A histidine on one helix of archaemetzincin, from Pyrobaculum aerophilum, marked the site: both of the last two residues of a 91-residue minibinder met it. All structures and binding outcomes described here were computed, not measured.

Target sequence: MRPRITVVAPSRIKPLEIPEFTTIWQFKDIDISHFLDLARGQCRADKVVEALSNGVKSPTVYVLDCDGYYPGLNFVFGLAVPVLKTAVVFTARLVGPRFEERLVKEITHEAGHLYGLAHCANPSCVMYFSNSLLDTDRKSPYFCPKCRENLARIL

Starting binder: SNKEKLKEKARKYAKDSKTSKEVFYLLIRAYADLNGLDFEEVLEGKSDRQMTLEEEEALYEVMEEFMKKLSPEEARKLRSLLIEFIGMYFI

Predicted structure:
């Protein structure tokens, strides 16, 4: 039985199949101007999750049309805070012909964190930490056998 | 359990703390000490060890206990510091 997640996404995005999860799609056009660091032109990922976590009761991944960062990094594709059951995925750097594939992978990655999975050293695993789109494009949308075993122990 | 061991150690370390920064650093030190990790490496995100859900829950629960003892401003700062720290492990 696949674990459940909620994905809250901009209305422009069509529901996507997320192979590793039973996904409930919700659509909300969140005003990102509240999250912009104007000097950077980016949204600070931890502040976004902190703000969006209010009232969240089950694992939820927010998809935002913003370029994200985390202090000390030039950008991030997303961030999870599992104790808040809340994660964010930023679309700004995913654009292009492979957008949907990239979005599926990043949603899966953050949802894996929400369920307690760590980063994986296997560059083909969706839980591999992506430093670039090349890393994201090379990894599969699936958990590797080790991460799947770990997930089964958590569930 | 590891969760309860961490909560107990964190409470002992931070029991006399008066500010958000004091509580935050002592919660992280309790985590580092319990797991045999270097405090500064943990704080800077350079530790190889991934925090478990139980440990995350432990720190967050103790943080909430201390938030009740702090001013509203200090409590808000404490929460933000811990959320930032936790997020470092789940990018």
């Amino acid at each position: 039985m696949r674990p459940r997640i909620t994905v809250v996404a901009p209305s422009r995005i069509k529901p996507l199949e997320i192979p590793e999860f039973t996904t409930i799609w919700q659509f909300k056009d969140i005003d990102i101007s509240h999250f912009l660091d104007l000097a950077r032109g980016q949204c600070r990922a931890d502040k976004v999750v902190e703000a969006l976590s209010n009232g969240v009761k089950s694992p939820t991944v927010y998809v935002l049309d913003c370029d994200g960062y985390y202090p000390g990094l030039n950008f991030v594709f997303g961030l999870a805070v599992p104790v808040l059951k809340t994660a964010v995925v930023f679309t700004a750097r995913l654009v292009g012909p492979r957008f949907e594939e990239r979005l599926v992978k990043e949603i899966t990655h953050e949802a894996g964190h929400l369920y307690g999975l760590a980063h994986c050293a296997n560059p083909s695993c969706v839980m591999y930490f992506s430093n670039s789109l090349l890393d994201t494009d090379r990894k599969s949308p699936y958990f590797c056998p080790k991460c799947r075993e770990n997930l089964a122990r958590i569930l | 359990s590891n969760k309860e061991k961490l909560k107990e150690k964190a409470r002992k370390y931070a029991k006399d703390s008066k500010t958000s920064k004091e509580v935050f650093y002592l919660l992280i030190r309790a985590y580092a000490d319990l797991n045999g990790l270097d405090f500064e490496e943990v704080l800077e995100g350079k530790s190889d060890r991934q925090m478990t859900l139980e440990e995350e829950e432990a720190l967050y629960e103790v943080m909430e206990e201390f938030m009740k003892k702090l001013s509203p401003e200090e409590a808000r700062k404490l929460r933000s510091l811990l959320i930032e720290f936790i997020g470092m492990y789940f990018i």

That histidine was target His113. Binder Phe90 lay against it and paired its backbone with target strand residue Ala80, while binder Ile91 sat among nearby hydrophobic side chains. The binder's fifth helix ran past target Glu50 and Tyr70, and its fourth faced target Pro82, Val83 and Leu84.

## Candidate 1

G87A/M88Q was predicted to improve binding over the start and became the running best. In the binder's fifth helix, Gly87 had only grazed the target, whereas alanine rested on target Leu79. Binder Gln88 kept methionine's contact with target Tyr70. The added methyl may have filled a gap and steadied the helix, though neither change was tested alone.

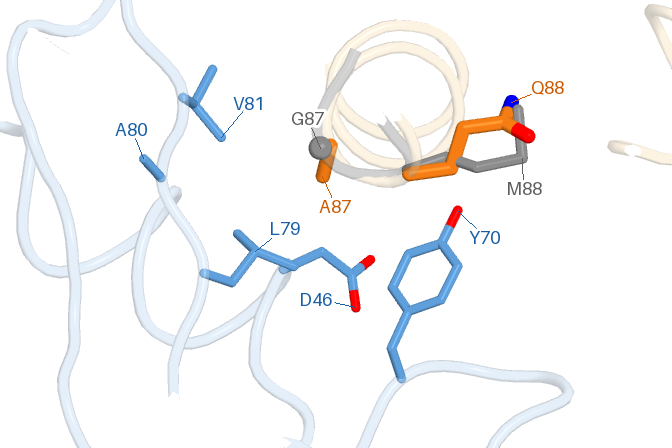
G87A/M88Q near target Tyr70 and Leu79, with old side chains gray, new ones orange and target residues blue. The close-ups each come from a single predicted structure, whose polar contacts are dashed; the discussion ignores those that don't recur across predictions.

## Candidate 2

R79K left predicted binding about the same and was not kept. Arg79, on the binder's fifth helix, had formed a salt bridge with target Glu50, which the lysine scarcely reached. Binder Ser80 gained a hydrogen bond to target Lys47, perhaps offsetting the loss.

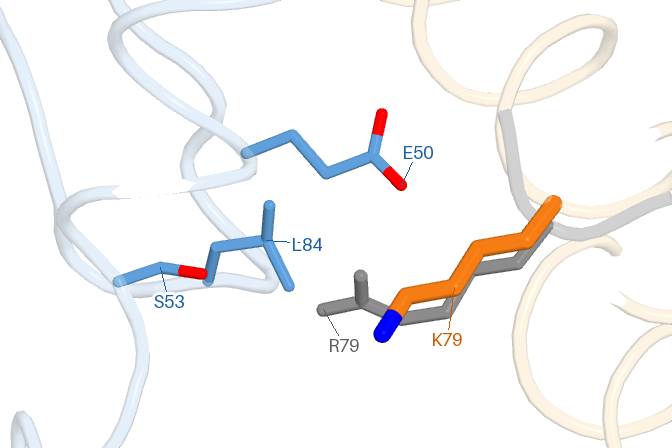
R79K beside target Glu50, Ser53 and Leu84.

## Candidate 3

L53E/Y89P was predicted to weaken binding greatly and was dropped. Leu53, on the binder's fourth helix, had covered target Pro82 and Gly116. Glutamate found no lasting partner, and binder Gln50 and Glu56 lost contacts too. Binder position 89 only brushed target His113 and His119 before and after. Either the loss of hydrophobic cover or a proline straining the fifth helix could have been responsible.

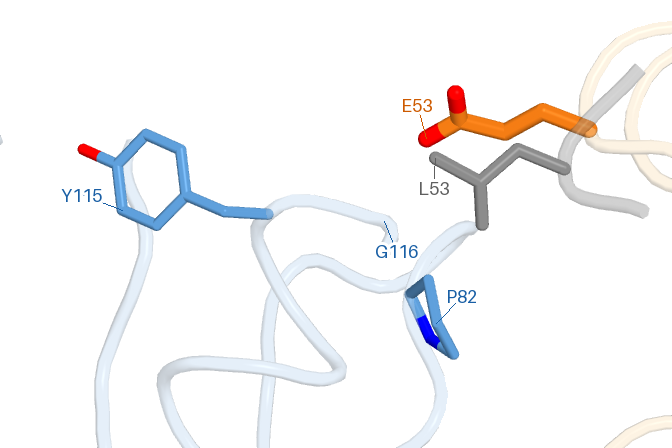
L53E with target Pro82, Tyr115 and Gly116.

## Candidate 4

Together, S17G/E84K were predicted to strengthen binding, and both were carried forward. Binder loop position 17 made no stable target contact in either form. On the fifth helix, binder Glu84 had bridged to target Arg44 while sitting near the like-charged Asp46. Lysine added packing on target Pro71 and kept the backbone hydrogen bond to Tyr70, but put a positive charge near Arg44. With one repulsion traded for another, the source of the gain was unclear.

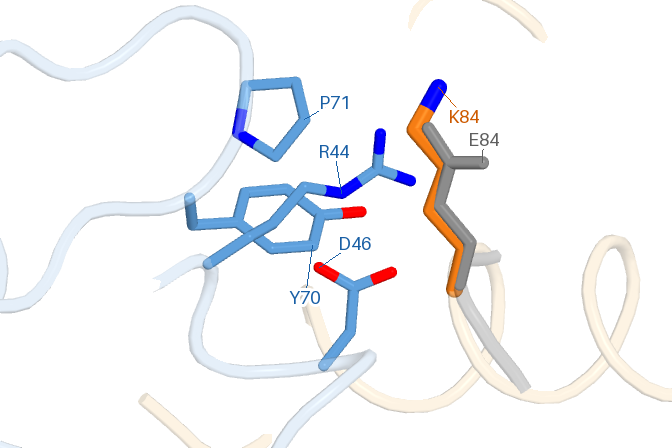
E84K among target Arg44, Asp46, Tyr70 and Pro71.

## Candidate 5

Y60L/R79Y was predicted to impair binding severely, so the running best stood. Binder Tyr60, on the fourth helix, had lain across target Val83 and Leu84, and binder Arg79 had paired with target Glu50. The variant could not be placed reliably on the target, leaving no new contacts to interpret. Altering supports on both helices at once may have been too much.

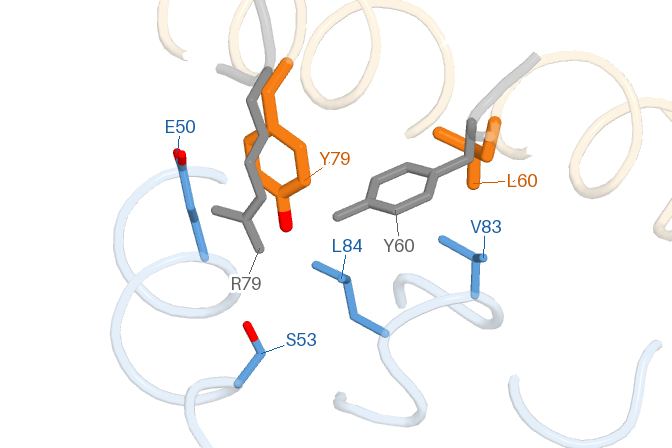
Y60L/R79Y with target Glu50, Ser53, Val83 and Leu84.

## Candidate 6

For Y60V/I83Y, predicted binding was much weaker, and the pair was discarded. Binder Val60 reached target Val83 but no longer Leu84. On the fifth helix, binder Ile83 had fitted against target Glu50 and Leu84; tyrosine met Val83 and Leu84 instead. Binder Ser80 also lost its hydrogen bond to target Glu50, and binder Ile91 its contact with target Leu79, suggesting that the altered side-chain sizes shifted the helix.

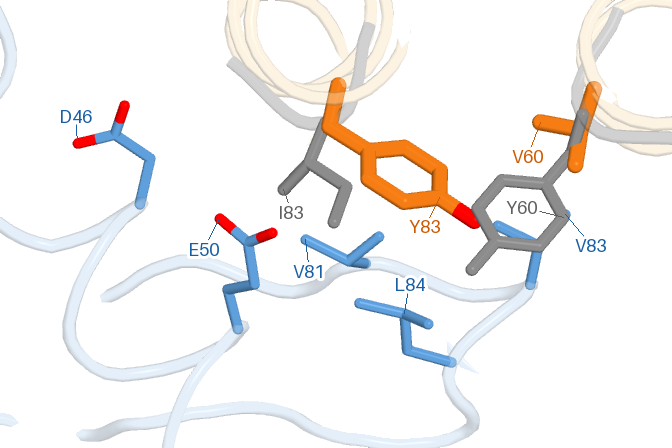
Y60V/I83Y near target Glu50, Val81, Val83 and Leu84.

## Candidate 7

F90W/I91Q, in the binder's terminal loop, was predicted to weaken binding and was not adopted. Trp90 reproduced phenylalanine's contacts. Gln91 stayed against target Val76, Leu79 and Phe129 but exchanged Tyr70 for Leu73, while binder Gln50 and Glu56 lost contacts. A polar amide probably suited this hydrophobic pocket poorly, although the larger ring at 90 may also have carried a cost.

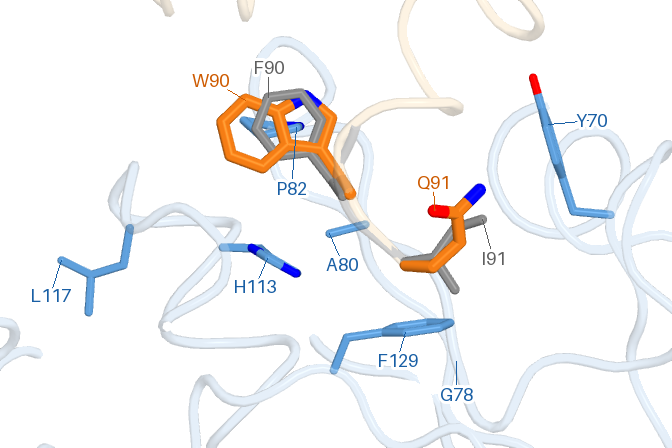
F90W/I91Q with target Tyr70, Ala80, Pro82, His113 and Phe129.

## Candidate 8

The single change F90E was predicted to impair binding sharply, and phenylalanine stayed. Binder Glu90 retained the backbone pairing with target Ala80, still touched Pro82 and His113, and even added a hydrogen bond to that histidine. However, binder Gln50, Leu53 and Glu56 each lost a contact. The likely cost was burying a charge where an aromatic ring had covered the target's proline and histidine rings.

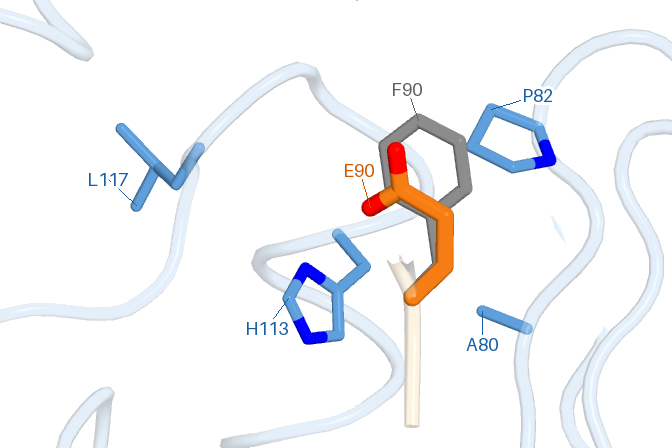
F90E beside target Ala80, Pro82 and His113.

## Candidate 9

With L53T, predicted binding hardly moved, and the running best kept leucine. Binder Thr53 held on to target Gly116 but gave up Pro82. A smaller, uncharged residue was thus tolerated, which suggested that losing this Pro82 contact did not by itself explain candidate 3.

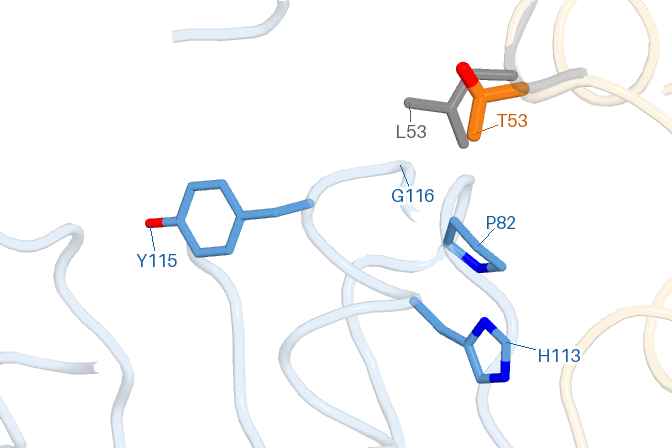
L53T near target Pro82, His113 and Gly116.

## Candidate 10

E56A was predicted to improve binding and joined the running best. On the fourth helix, binder Glu56 had leaned on target Pro82 and Val83 and hydrogen-bonded to the Val83 backbone. Alanine only skimmed that valine, while binder Ile83 gained contact with target Val81. Removing a carboxylate from this nonpolar patch may have been worth more than its hydrogen bond, and may have let the neighbouring helix settle closer.

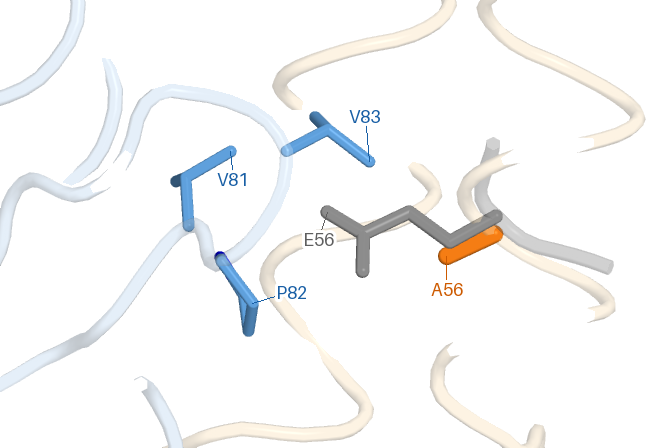
E56A facing target Val81, Pro82 and Val83.

## Candidate 11

K84F made no appreciable difference to predicted binding and was set aside. Binder Phe84 kept the contacts with target Tyr70 and Pro71 and lay against Arg44 instead of Asp46. Removing the positive charge near that arginine brought no evident net benefit.

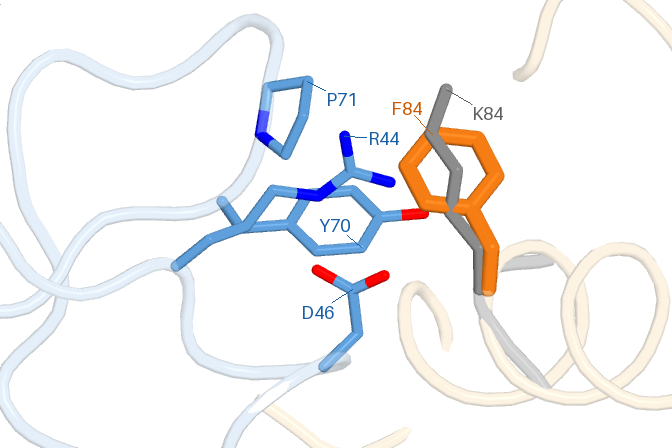
K84F with target Arg44, Asp46, Tyr70 and Pro71.

## Candidate 12

Predicted binding stayed level after Y60M, so tyrosine remained. Binder Met60 touched target Val83 but not Leu84, and binder Lys84 no longer sat close to target Arg44. A long, flexible hydrophobic side chain seemed an adequate substitute for the ring.

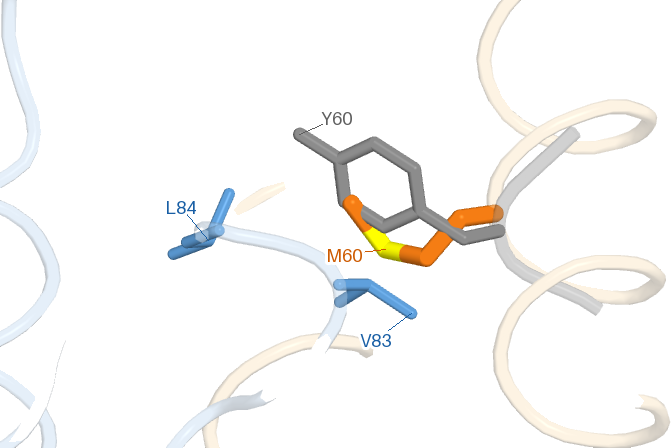
Y60M beside target Val83 and Leu84.

## Candidate 13

K84E, a return to the starting residue, was predicted to leave binding essentially unchanged and was not kept. Binder Glu84 recovered its salt bridge with target Arg44, along with its unfavorable closeness to Asp46. In this background lysine had no clear advantage, so the gain in candidate 4 could not safely be assigned to it.

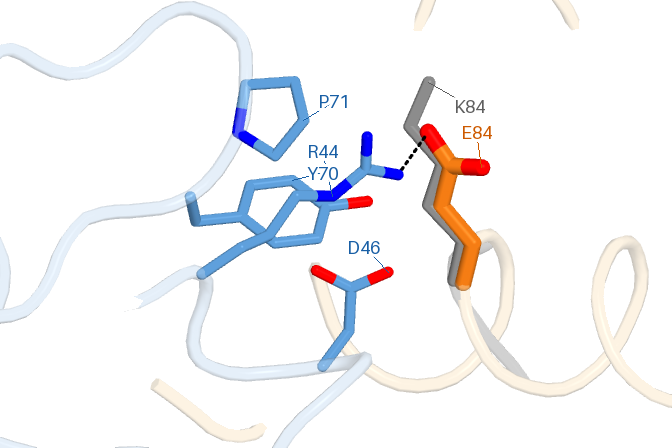
K84E among target Arg44, Asp46, Tyr70 and Pro71.

## Candidate 14

A87N/I91Y was predicted to weaken binding drastically and was rejected. Binder Ala87 had sat on target Leu79, with binder Ile91 in the adjoining pocket. No dependable arrangement of the new complex emerged. Both changes added bulk around the same target leucine, so crowding was plausible, but there were no contacts to confirm it.

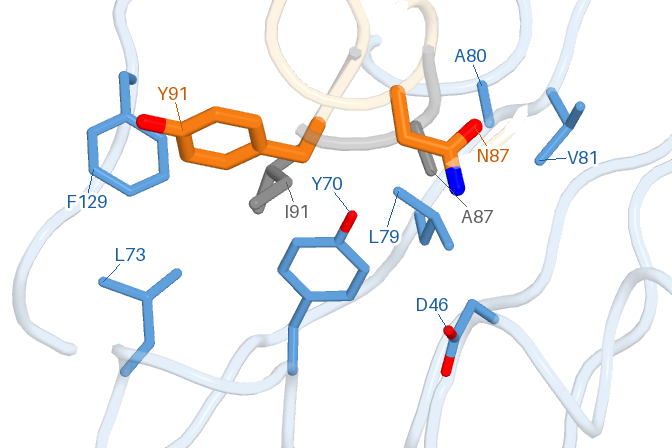
A87N/I91Y near target Tyr70, Leu73, Leu79 and Phe129.

## Candidate 15

The pair Y60V/K84D was predicted to impair binding heavily and went no further. Binder Val60 again lost target Leu84. Binder Asp84 formed salt bridges with target Arg44 and Lys47 but lay near the acidic Asp46 and Glu50, and binder Arg79, Ser80 and Ile83 all let go of that glutamate. Both candidates containing Val60 fared badly, which cast suspicion on the short, branched residue without isolating it.

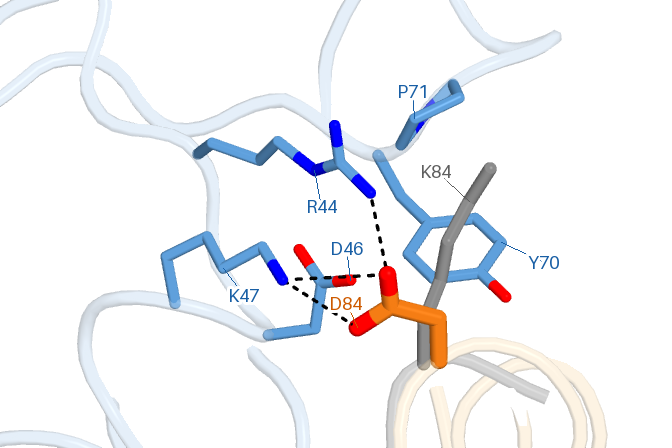
K84D with target Arg44, Asp46, Lys47 and Tyr70.

## Candidate 16

A56V was predicted to weaken binding slightly, and alanine was retained. Binder Val56 made fuller contact with target Val83, but binder Leu53 lost target Gly116 and binder Ile83 lost target Val81. Like glutamate before it, valine may have held the surfaces a little apart.

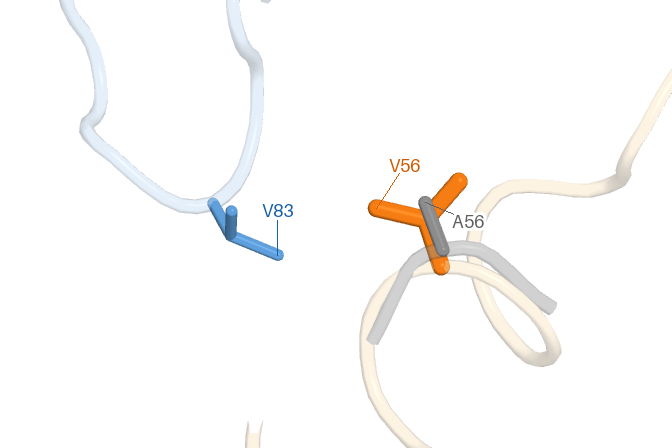
A56V next to target Val83.

## Candidate 17

I91F neither strengthened nor weakened predicted binding noticeably, and isoleucine stayed. Binder Phe91 kept target Tyr70, Val76, Leu79 and Phe129 as neighbours and added Leu73. Its backbone still hydrogen-bonded to target His109, His113 and His119. The pocket apparently had room for a ring without rewarding it.

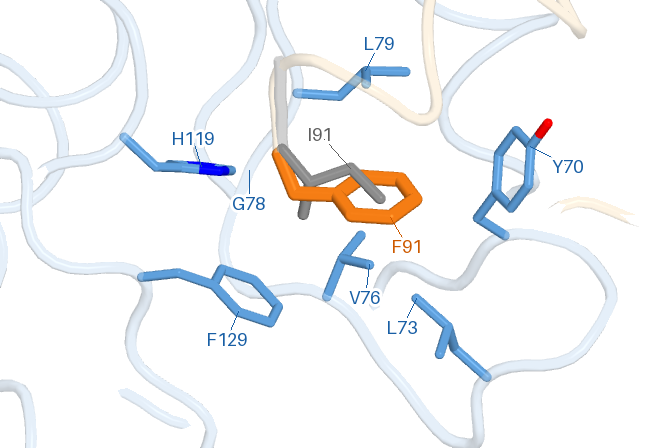
I91F among target Tyr70, Leu73, Val76, Leu79 and Phe129.

## Candidate 18

S80R/K84F came out about even with the running best in predicted binding and was not carried forward. On the fifth helix, binder Arg80 replaced serine's hydrogen bond to target Glu50 with a salt bridge, but also approached the positive target Lys47. These effects may have cancelled. Binder Phe84 made the same contacts as in candidate 11.

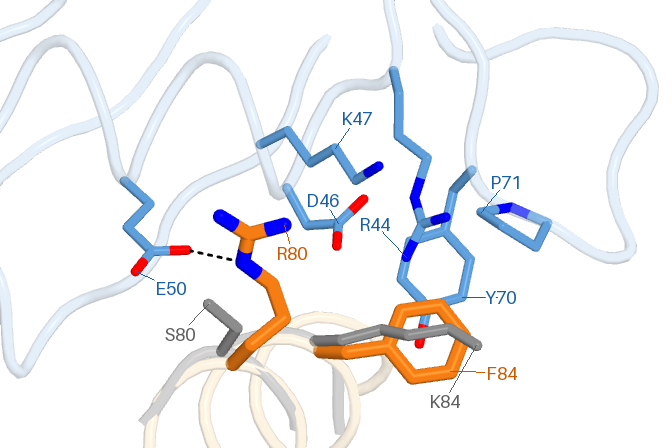
S80R/K84F near target Arg44, Lys47, Glu50 and Tyr70.

## Candidate 19

E57W/I91Y was predicted to impair binding a little, leaving the running best in place. On the fourth helix, binder Trp57 lay on target Val83, which glutamate had hardly reached. Binder Tyr91 added packing with target Leu73 and His119 but lost the backbone hydrogen bond to His113, a possible source of the cost. The mildness of this loss pointed to Asn87, alone or combined with Tyr91, as the larger problem in candidate 14.

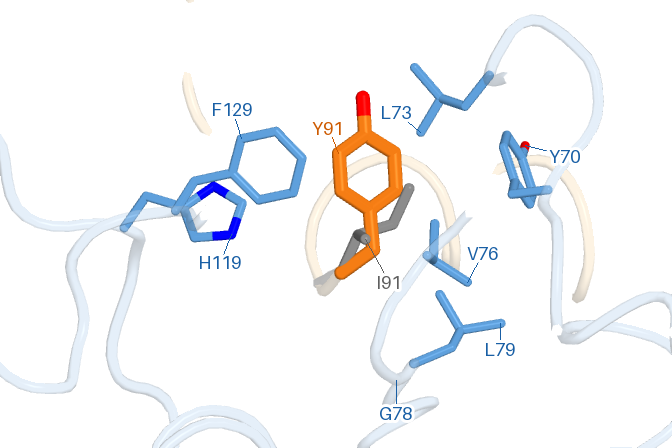
I91Y with target Tyr70, Leu73, Leu79, His119 and Phe129.

## The overall best

Candidate 10, carrying S17G/E56A/E84K/G87A/M88Q, was the best of the series. It was predicted to bind far more strongly than the start, and its interface was modelled with confidence.

Final binder: SNKEKLKEKARKYAKDGKTSKEVFYLLIRAYADLNGLDFEEVLEGKSDRQMTLEEAEALYEVMEEFMKKLSPEEARKLRSLLIKFIAQYFI

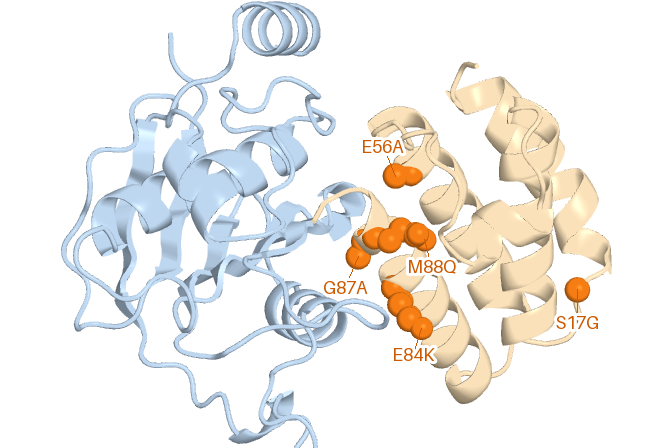
The whole final complex, with the target pale blue, the binder pale orange and side chains that differ from the start as orange spheres.

## What the target wanted

The predictions favored a hydrophobic binder tail whose backbone bonded to target Ala80, His109, His113 and His119. Binder position 90 suited phenylalanine, and glutamate there was the most damaging change tested alone. Binder position 91 accepted isoleucine or phenylalanine; glutamine and tyrosine appeared only in pairs that lost ground.

Along the binder's helices, the favored pattern was alanine at 87 over target Leu79, isoleucine at 83 against target Val81 and Leu84, and alanine at 56 beside target Val83. Binder position 60 did well with tyrosine or methionine, and 53 with leucine or threonine. The polar edge was more permissive: binder 79 took arginine or lysine and 80 serine or arginine near target Glu50, while binder 84 took lysine, glutamate or phenylalanine, each keeping the backbone bond to target Tyr70.

The predictions argued against an acid at binder position 90 and extra bulk at 56. With less certainty, because they came in pairs, they also disfavored binder Glu53, Val60 or Leu60, Tyr79, Tyr83, Asp84, Asn87 and Pro89. Overall, nonpolar side chains of fitting size appeared to matter more than additional hydrogen bonds or salt bridges.